# A nanobody against a DUF4397 domain-containing protein from Kordia sp. SMS9

The starting design, a 124-residue nanobody (VHH), sat against the strands of this Kordia protein and their neighbouring loops. Its structure and every binding outcome below are computer predictions, not measurements.

Target sequence: MKHGMKNSYYLFLLFFCFSCSDDDTSNVLQIRVINASEFDYKNIVVNTSGGEQNYGDLDAGQTSVYKTFDFAYRFAYVELQIDDDIFIFQPIDYIEENLITSGNYSYEISANDSNDQFSRLNINLRND

Starting nanobody: QVQLVESGGGLVQAGDSLRVSCAGSGFDFSGYILGWFRQAPGKEREFVASISPAGITNYADSVRGRFTISRDNAESMMYLQMNSLKPEDTAVYYCAARDIFRNGRRTAESYDYWGQGTQVTVSS

Structure prediction before any mutation:
Amino acid sequence: MKHGMKNSYYLFLLFFCFSCSDDDTSNVLQIRVINASEFDYKNIVVNTSGGEQNYGDLDAGQTSVYKTFDFAYRFAYVELQIDDDIFIFQPIDYIEENLITSGNYSYEISANDSNDQFSRLNINLRND
Amino acid sequence: QVQLVESGGGLVQAGDSLRVSCAGSGFDFSGYILGWFRQAPGKEREFVASISPAGITNYADSVRGRFTISRDNAESMMYLQMNSLKPEDTAVYYCAARDIFRNGRRTAESYDYWGQGTQVTVSS
Repeated sequence: MKHGMKNSYYLFLLFFCFSCSDDDTSNVLQIRVINASEFDYKNIVVNTSGGEQNYGDLDAGQTSVYKTFDFAYRFAYVELQIDDDIFIFQPIDYIEENLITSGNYSYEISANDSNDQFSRLNINLRND
Repeated sequence: QVQLVESGGGLVQAGDSLRVSCAGSGFDFSGYILGWFRQAPGKEREFVASISPAGITNYADSVRGRFTISRDNAESMMYLQMNSLKPEDTAVYYCAARDIFRNGRRTAESYDYWGQGTQVTVSS
């Protein structure tokens, strides 16, 4: 019943980062956001279950910088604003979804201004 | 049974601060966008502020910079801190909750659950 033994995860990551002299980005999961809509996005938050990142603001048609995650799936939880309205994409679950642990990916996020309460945001995963 | 109950309203002077609270029961706050609306006598109910599960906030232009919305999902509480109050802020204030799966408009029609309201009166 020892609770504090997870400090080794941080030390392992720091040690792994300091002791690694090769460019081994294949073990890193990097994800960016593409604004695939005609609307400017504000305050973009993405949670993959393998982490949560804030991408800030992203004008229509633009692409964000990459940010790191521990893991992800083809969908993610997304919150953002368009014209002071809050838009959310909530995955139903990740049962039987493939786990993504490394590589470079983009979530292409499109938006529509319909009254359909289940499809205001749409997300497509792209392997970069 | 879903309930939202506002508290903390009262009579204050112009320039004062006031904090109103909303207590929820019968549902999980974390699945909802939460909002404050207000209704002055003879006027339509209007949007004041909203806050998403991740903490994204929106404010009506008339209150931006003076009001602060916050939420505590663990305690099922939402708050509205109102600073630099003006006579035109006089209204009944309502807390409301909108399912995260609903259309993202900030109008009253998009909110599923409502409190009974708390009166805020700002005298000059």

Residues are numbered sequentially along each chain, not by an antibody scheme. The binder's CDR2 lay over target Glu79, Gln81 and Ile86, with Ile33 of CDR1 resting on target Ile86 and Ile88. CDR3 ran from target Asp85 to Gln90 and reached Gln117 and Arg120. Each candidate was built on and compared with the best design so far, called the reference.

## The acidic edge and CDR2

The replacement p.Arg105Leu changed a CDR3 arginine that formed salt bridges with target Asp85 and Asp113, close to the like-charged target Arg120. The predicted effect on binding was neutral, and the reference stayed. Leucine still packed on Asp85 and hydrogen-bonded to it through the backbone. That contact, with relief from Arg120, may have offset the lost salt bridges.

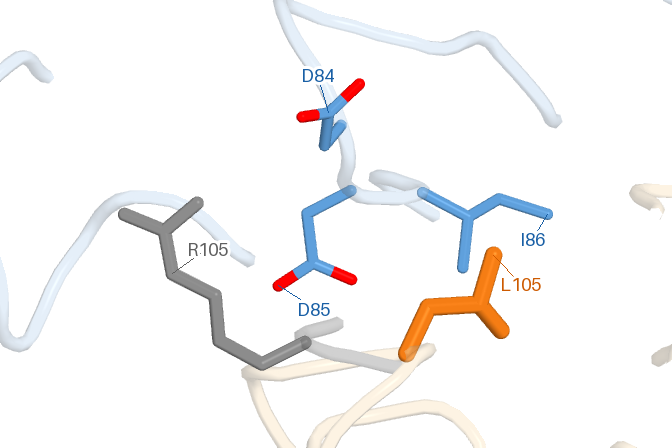
Binder p.Arg105Leu near target Asp85 and Ile86, the old binder laid onto the new pose, with the old side chain gray, the new one orange and target residues blue. These views use one predicted model apiece and draw its polar contacts as dashes; the text goes by what most predictions agree on, which may be fewer bonds.

In CDR2, p.Ile56Glu altered a residue lying across target Asn43, Glu79, Leu80, Gln81 and Ile86. Carrying it, the binder was predicted to bind far worse, with no reliable docking. A carboxylate probably suits neither this partly nonpolar surface nor the neighbouring Glu79.

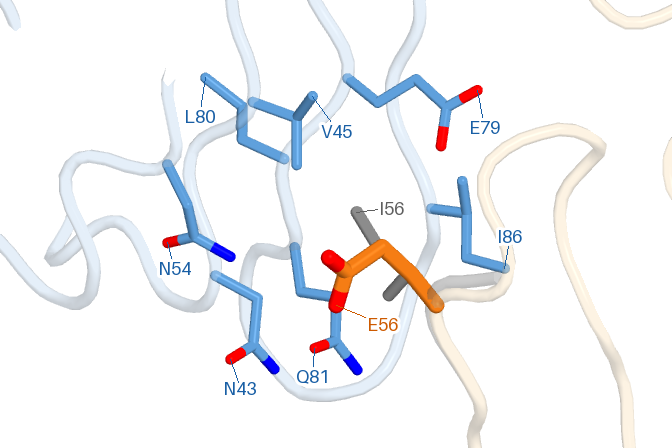
Binder p.Ile56Glu near target Glu79 and Ile86, laid onto the earlier pose.

Nearby, p.Asn58Leu removed hydrogen bonds to target Gln81 and the backbone of Asp84. Following this replacement, the target was expected to be bound better, and the candidate became the reference. Leucine packed against target Gln81, Asp84, Asp85 and Ile86, while binder Arg98 gained a salt bridge to Asp85. Covering Ile86 may have been worth more than hydrogen bonds that water could equally supply.

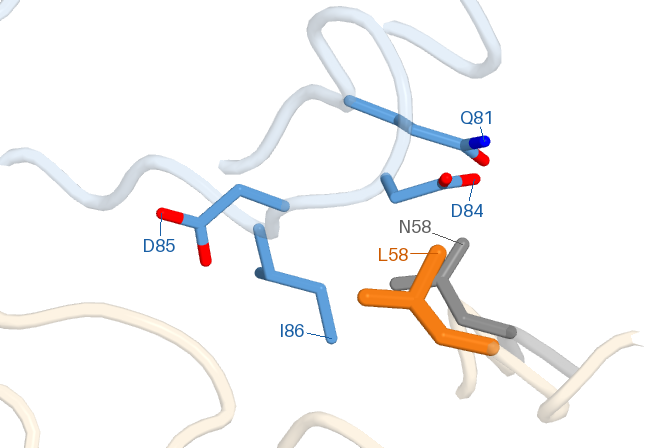
Binder p.Asn58Leu with target Gln81, Asp84, Asp85 and Ile86.

The pair p.Ser52Arg/p.Phe101Tyr changed a CDR2 serine that hydrogen-bonded to target Glu79 and touched Ile86, and a CDR3 ring resting on target Gln90. Together they sharply reduced predicted binding, leaving the pose uncertain. Arginine may be too bulky here despite complementing Glu79, although the two effects could not be separated.

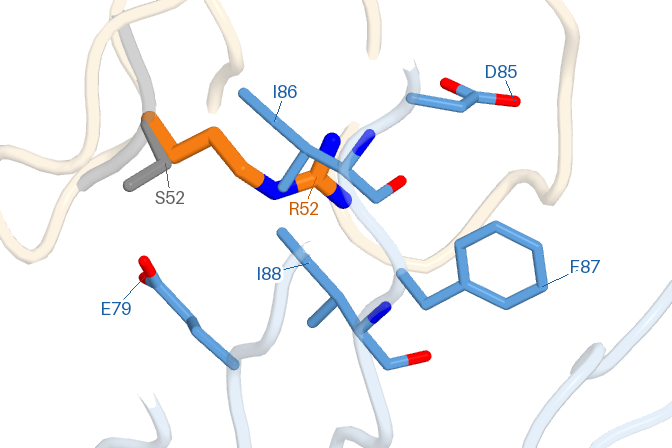
Binder p.Ser52Arg near target Glu79 and Ile86, laid onto the earlier pose.

A single replacement, p.Ser52Ile, removed the same hydroxyl from beside target Glu79. This variant lost much of its predicted affinity and found no dependable pose. Isoleucine cannot donate that hydrogen bond, and its branching probably crowded a site fitted to a small residue.

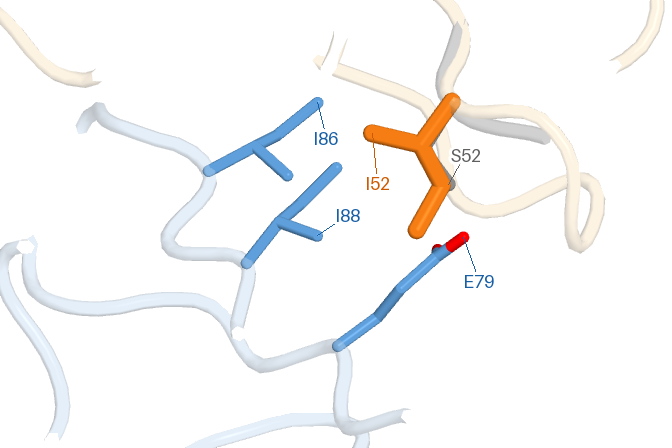
Binder p.Ser52Ile near target Glu79, Ile86 and Ile88, laid onto the earlier pose.

## Both sides of target Ile86

At the base of CDR3, p.Arg98Gln changed the arginine now paired with target Asp85. When it was introduced, modelled binding improved, and it was carried forward. Glutamine made no persistent contact with the target, while binder Asn103 and Arg105 shifted their contacts around target Arg120. The contacts do not explain the gain, but that salt bridge was evidently dispensable.

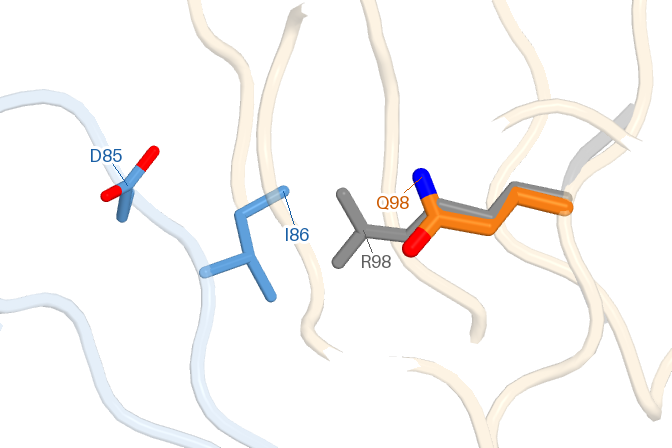
Binder p.Arg98Gln with target Asp85 and Ile86.

Back in CDR2, p.Ile56Thr shortened the side chain covering target Asn43, Glu79, Leu80 and Ile86. The computed verdict was strongly unfavorable, with no trustworthy pose. Threonine keeps the branching but is smaller and more polar, suggesting that this patch needs isoleucine's nonpolar surface.

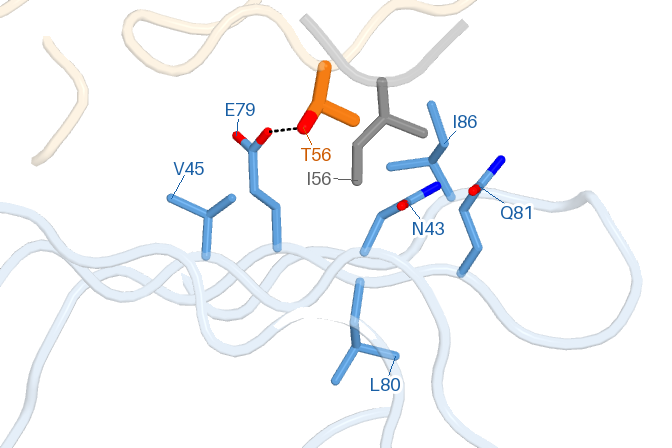
Binder p.Ile56Thr with target Asn43, Val45, Glu79 and Ile86.

In p.Leu58Asp/p.Asn103Gly, the leucine had covered target Gln81 and Asp84 to Ile86, while the CDR3 asparagine had made backbone hydrogen bonds with target Gln117 and Arg120. With both replacements, the binder was predicted to bind worse. It docked differently, Asp58 meeting target Phe118 and Gly103 bonding to the backbone of target Pro91. Repulsion from target Asp84 and Asp85 could have displaced it, though a looser CDR3 may have contributed.

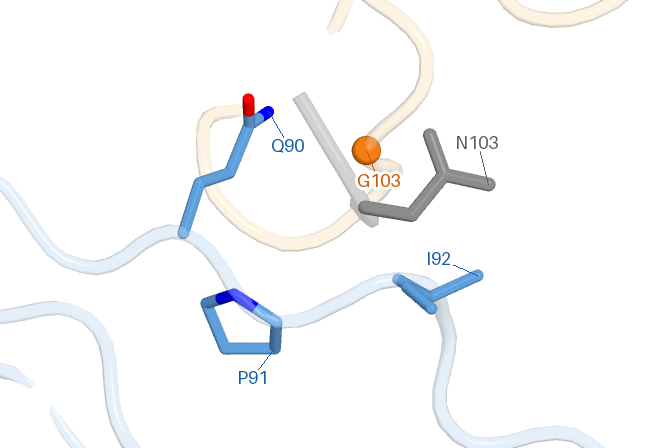
Binder p.Asn103Gly near target Gln90, Pro91 and Ile92, the old binder laid onto the new pose.

## CDR3 and the loop around target Phe118

The candidate p.Phe101Ile/p.Asn103Ile replaced the ring on target Gln90 and the asparagine beside target Gln117 and Arg120. The target was expected to be bound better, and this became the reference. Ile101 packed on target Phe118 and paired its backbone with Ser119. Ile103 kept the backbone bond to target Gln117 and settled among Asp85, Phe87, Asp116 and Phe118. The pair probably helped by burying nonpolar surface against these aromatic residues.

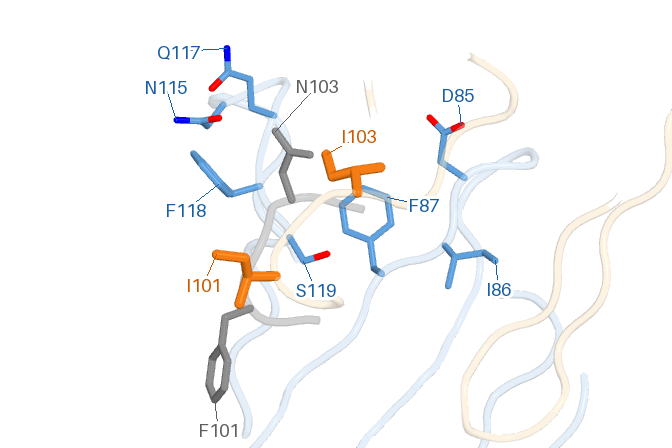
Binder p.Phe101Ile/p.Asn103Ile with target Phe87, Gln117, Phe118 and Ser119.

With p.Ser52Asn/p.Ile103Thr, the serine bonded to target Glu79 and the isoleucine against target Phe87 and Phe118 both changed. Predicted binding fell steeply, and no convincing pose emerged. Asparagine may have been too large and threonine too polar; either could have been responsible.

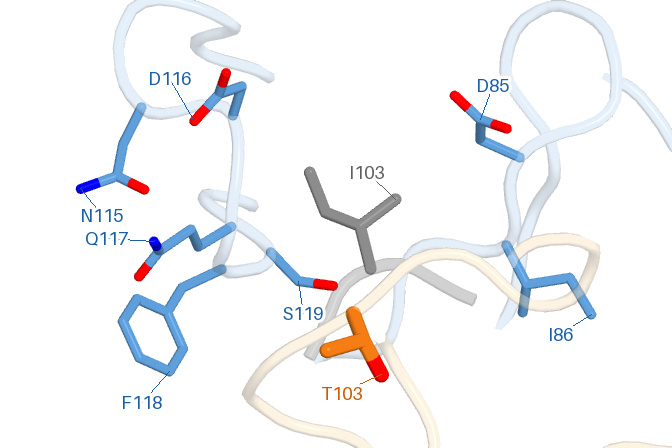
Binder p.Ile103Thr near target Gln117 and Phe118, laid onto the earlier pose.

The replacement p.Gly104Met added a side chain where the binder's backbone hydrogen-bonded to that of target Ile86. This variant lost heavily in predicted affinity and could not be placed reliably. Such a close approach of backbones probably needs glycine's small size or conformational freedom.

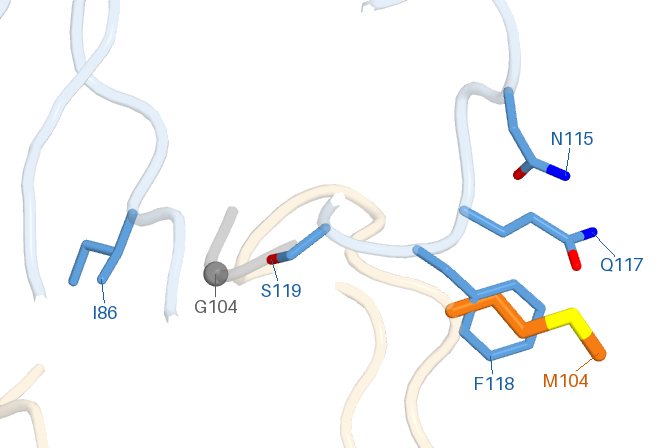
Binder p.Gly104Met near target Ile86 and Phe118, laid onto the earlier pose.

Earlier in the loop, p.Ile100Trp enlarged a residue packed against target Ile88 and Gln90. On its introduction, computed binding declined sharply. Tryptophan touched the same residues, while binder Pro53 gained contact with target Ile88 and binder Ile56 lost target Ile86. The ring may have nudged CDR2 out of position, but these modest shifts hardly explain so large a loss.

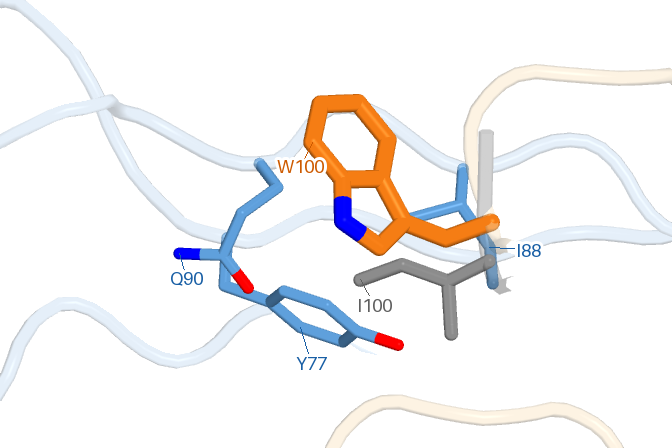
Binder p.Ile100Trp with target Tyr77, Ile88 and Gln90.

The pair p.Ile103Met/p.Arg106Ile altered the contact with target Phe87 and Phe118 and removed a salt bridge to target Asp84. The prediction was strongly unfavorable, and the docking was unresolved. Methionine is nonpolar but longer and more flexible, so poorer fit, the lost charge or both could have been responsible.

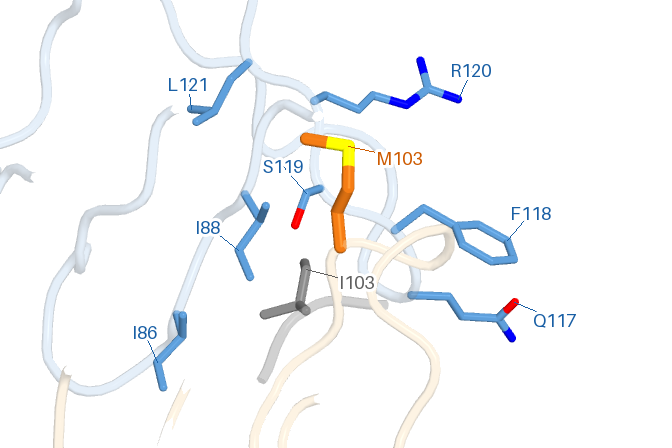
Binder p.Ile103Met near target Gln117, Phe118 and Ser119, laid onto the earlier pose.

In p.Ile103Gly/p.Gly104Ser, the side chain against target Phe87 and Phe118 was removed, and the glycine paired with target Ile86 gained one. Carrying both, the binder was predicted to bind worse. Gly103 only grazed target Arg120, Ser104 held no lasting contact, and binder Ile101 lost its backbone bond to target Ser119. The loop seemed to have lost its anchorage.

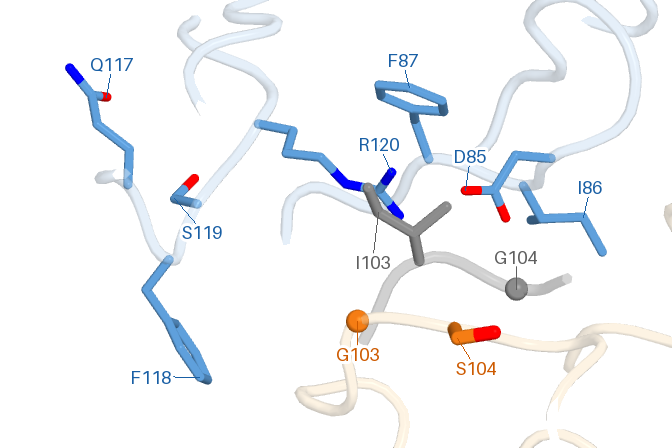
Binder p.Ile103Gly/p.Gly104Ser with target Ile86, Phe87, Phe118 and Arg120.

The candidate p.Ile103Thr/p.Arg105Asp changed that same isoleucine and an arginine bonded to target Asp85 and the backbone of Asp116. The target was expected to be bound far worse. Thr103 packed only on target Gln117 and Arg120, Asp105 lay near target Asp85, and the backbone bonds to target Ile86 and Ser119 disappeared. Since leucine had been tolerated at binder position 105 in the starting design, charge repulsion plausibly compounded the lost packing.

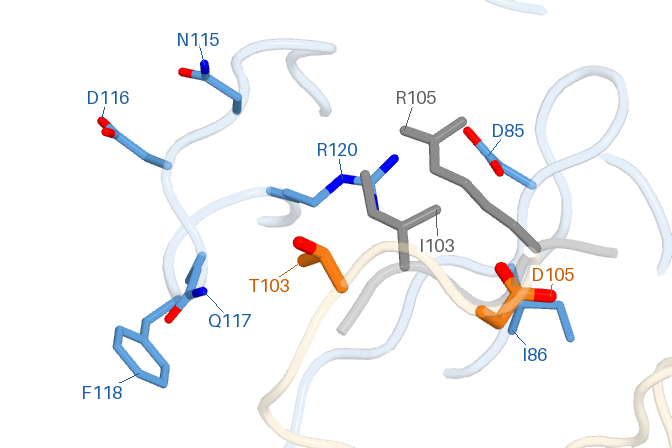
Binder p.Ile103Thr/p.Arg105Asp with target Asp85, Asp116, Gln117 and Arg120.

## The isoleucines of CDR2 and CDR3

The replacement p.Ile56Trp put a large ring where isoleucine spanned target Asn43, Glu79 to Gln81, and Ile86. It greatly reduced modelled binding and left no credible pose. Taken with glutamate and threonine, this suggested that the site selects for shape as well as hydrophobicity.

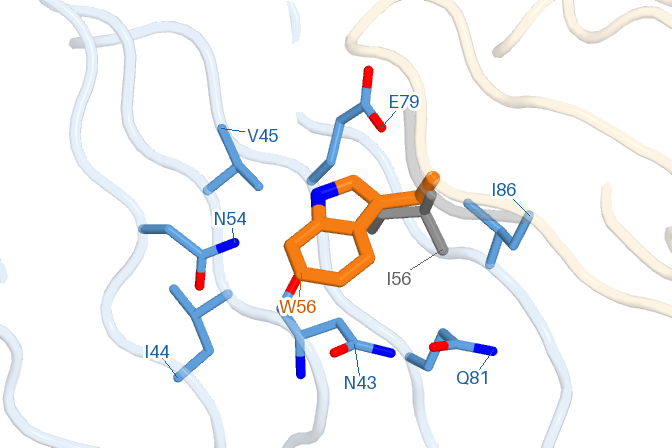
Binder p.Ile56Trp near target Asn43, Val45, Glu79 and Ile86, laid onto the earlier pose.

On its own, p.Ile103Gly stripped away the side chain lying against target Asp85, Phe87 and Asp116 to Phe118. The variant lost predicted affinity. Glycine made a backbone hydrogen bond to target Arg120, but binder Ile101 and Gly104 lost theirs to target Ser119 and Ile86. This isolated the contribution of Ile103, whose packing probably holds the neighbouring backbone in register.

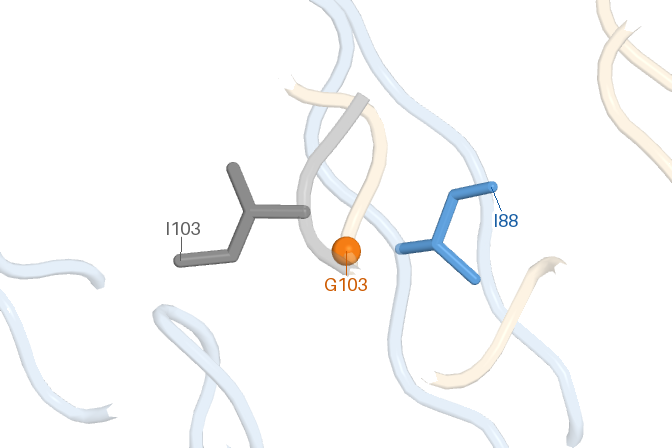
Binder p.Ile103Gly near target Ile88, the old binder laid onto the new pose.

## What the target asks of a binder

The best design carried p.Asn58Leu/p.Arg98Gln/p.Phe101Ile/p.Asn103Ile. It was predicted to bind far better than the start, with a confidently modelled interface.

Final nanobody: QVQLVESGGGLVQAGDSLRVSCAGSGFDFSGYILGWFRQAPGKEREFVASISPAGITLYADSVRGRFTISRDNAESMMYLQMNSLKPEDTAVYYCAAQDIIRIGRRTAESYDYWGQGTQVTVSS

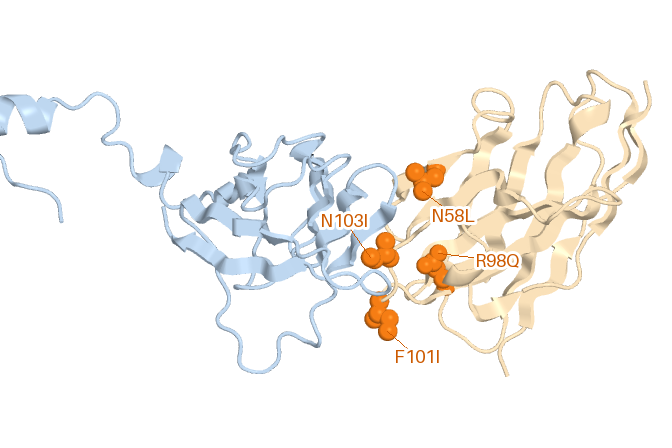
The final complex, with the target pale blue, the binder pale orange and side chains differing from the start as orange spheres.

The predictions favor medium-sized aliphatic side chains on the target's nonpolar patches: binder Ile33, Ile56 and Leu58 around target Ile86, Ile100 on target Ile88, and Ile103 against target Phe87 and Phe118. Binder Ile101 also meets Phe118, though its contribution was never isolated. They favor a small hydrogen-bond donor, Ser52, facing target Glu79, and Gly104 where the binder's backbone pairs with target Ile86.

Binder Arg105 and Arg106 complement target Asp85 and Asp84, but salt bridges were not always an advantage: leucine matched Arg105 in the starting design, and glutamine was preferred at binder position 98. The predictions argue against acidic residues facing the target's carboxylates, added bulk at binder positions 52, 56, 100 and 104, and smaller side chains in place of Ile56 or Ile103.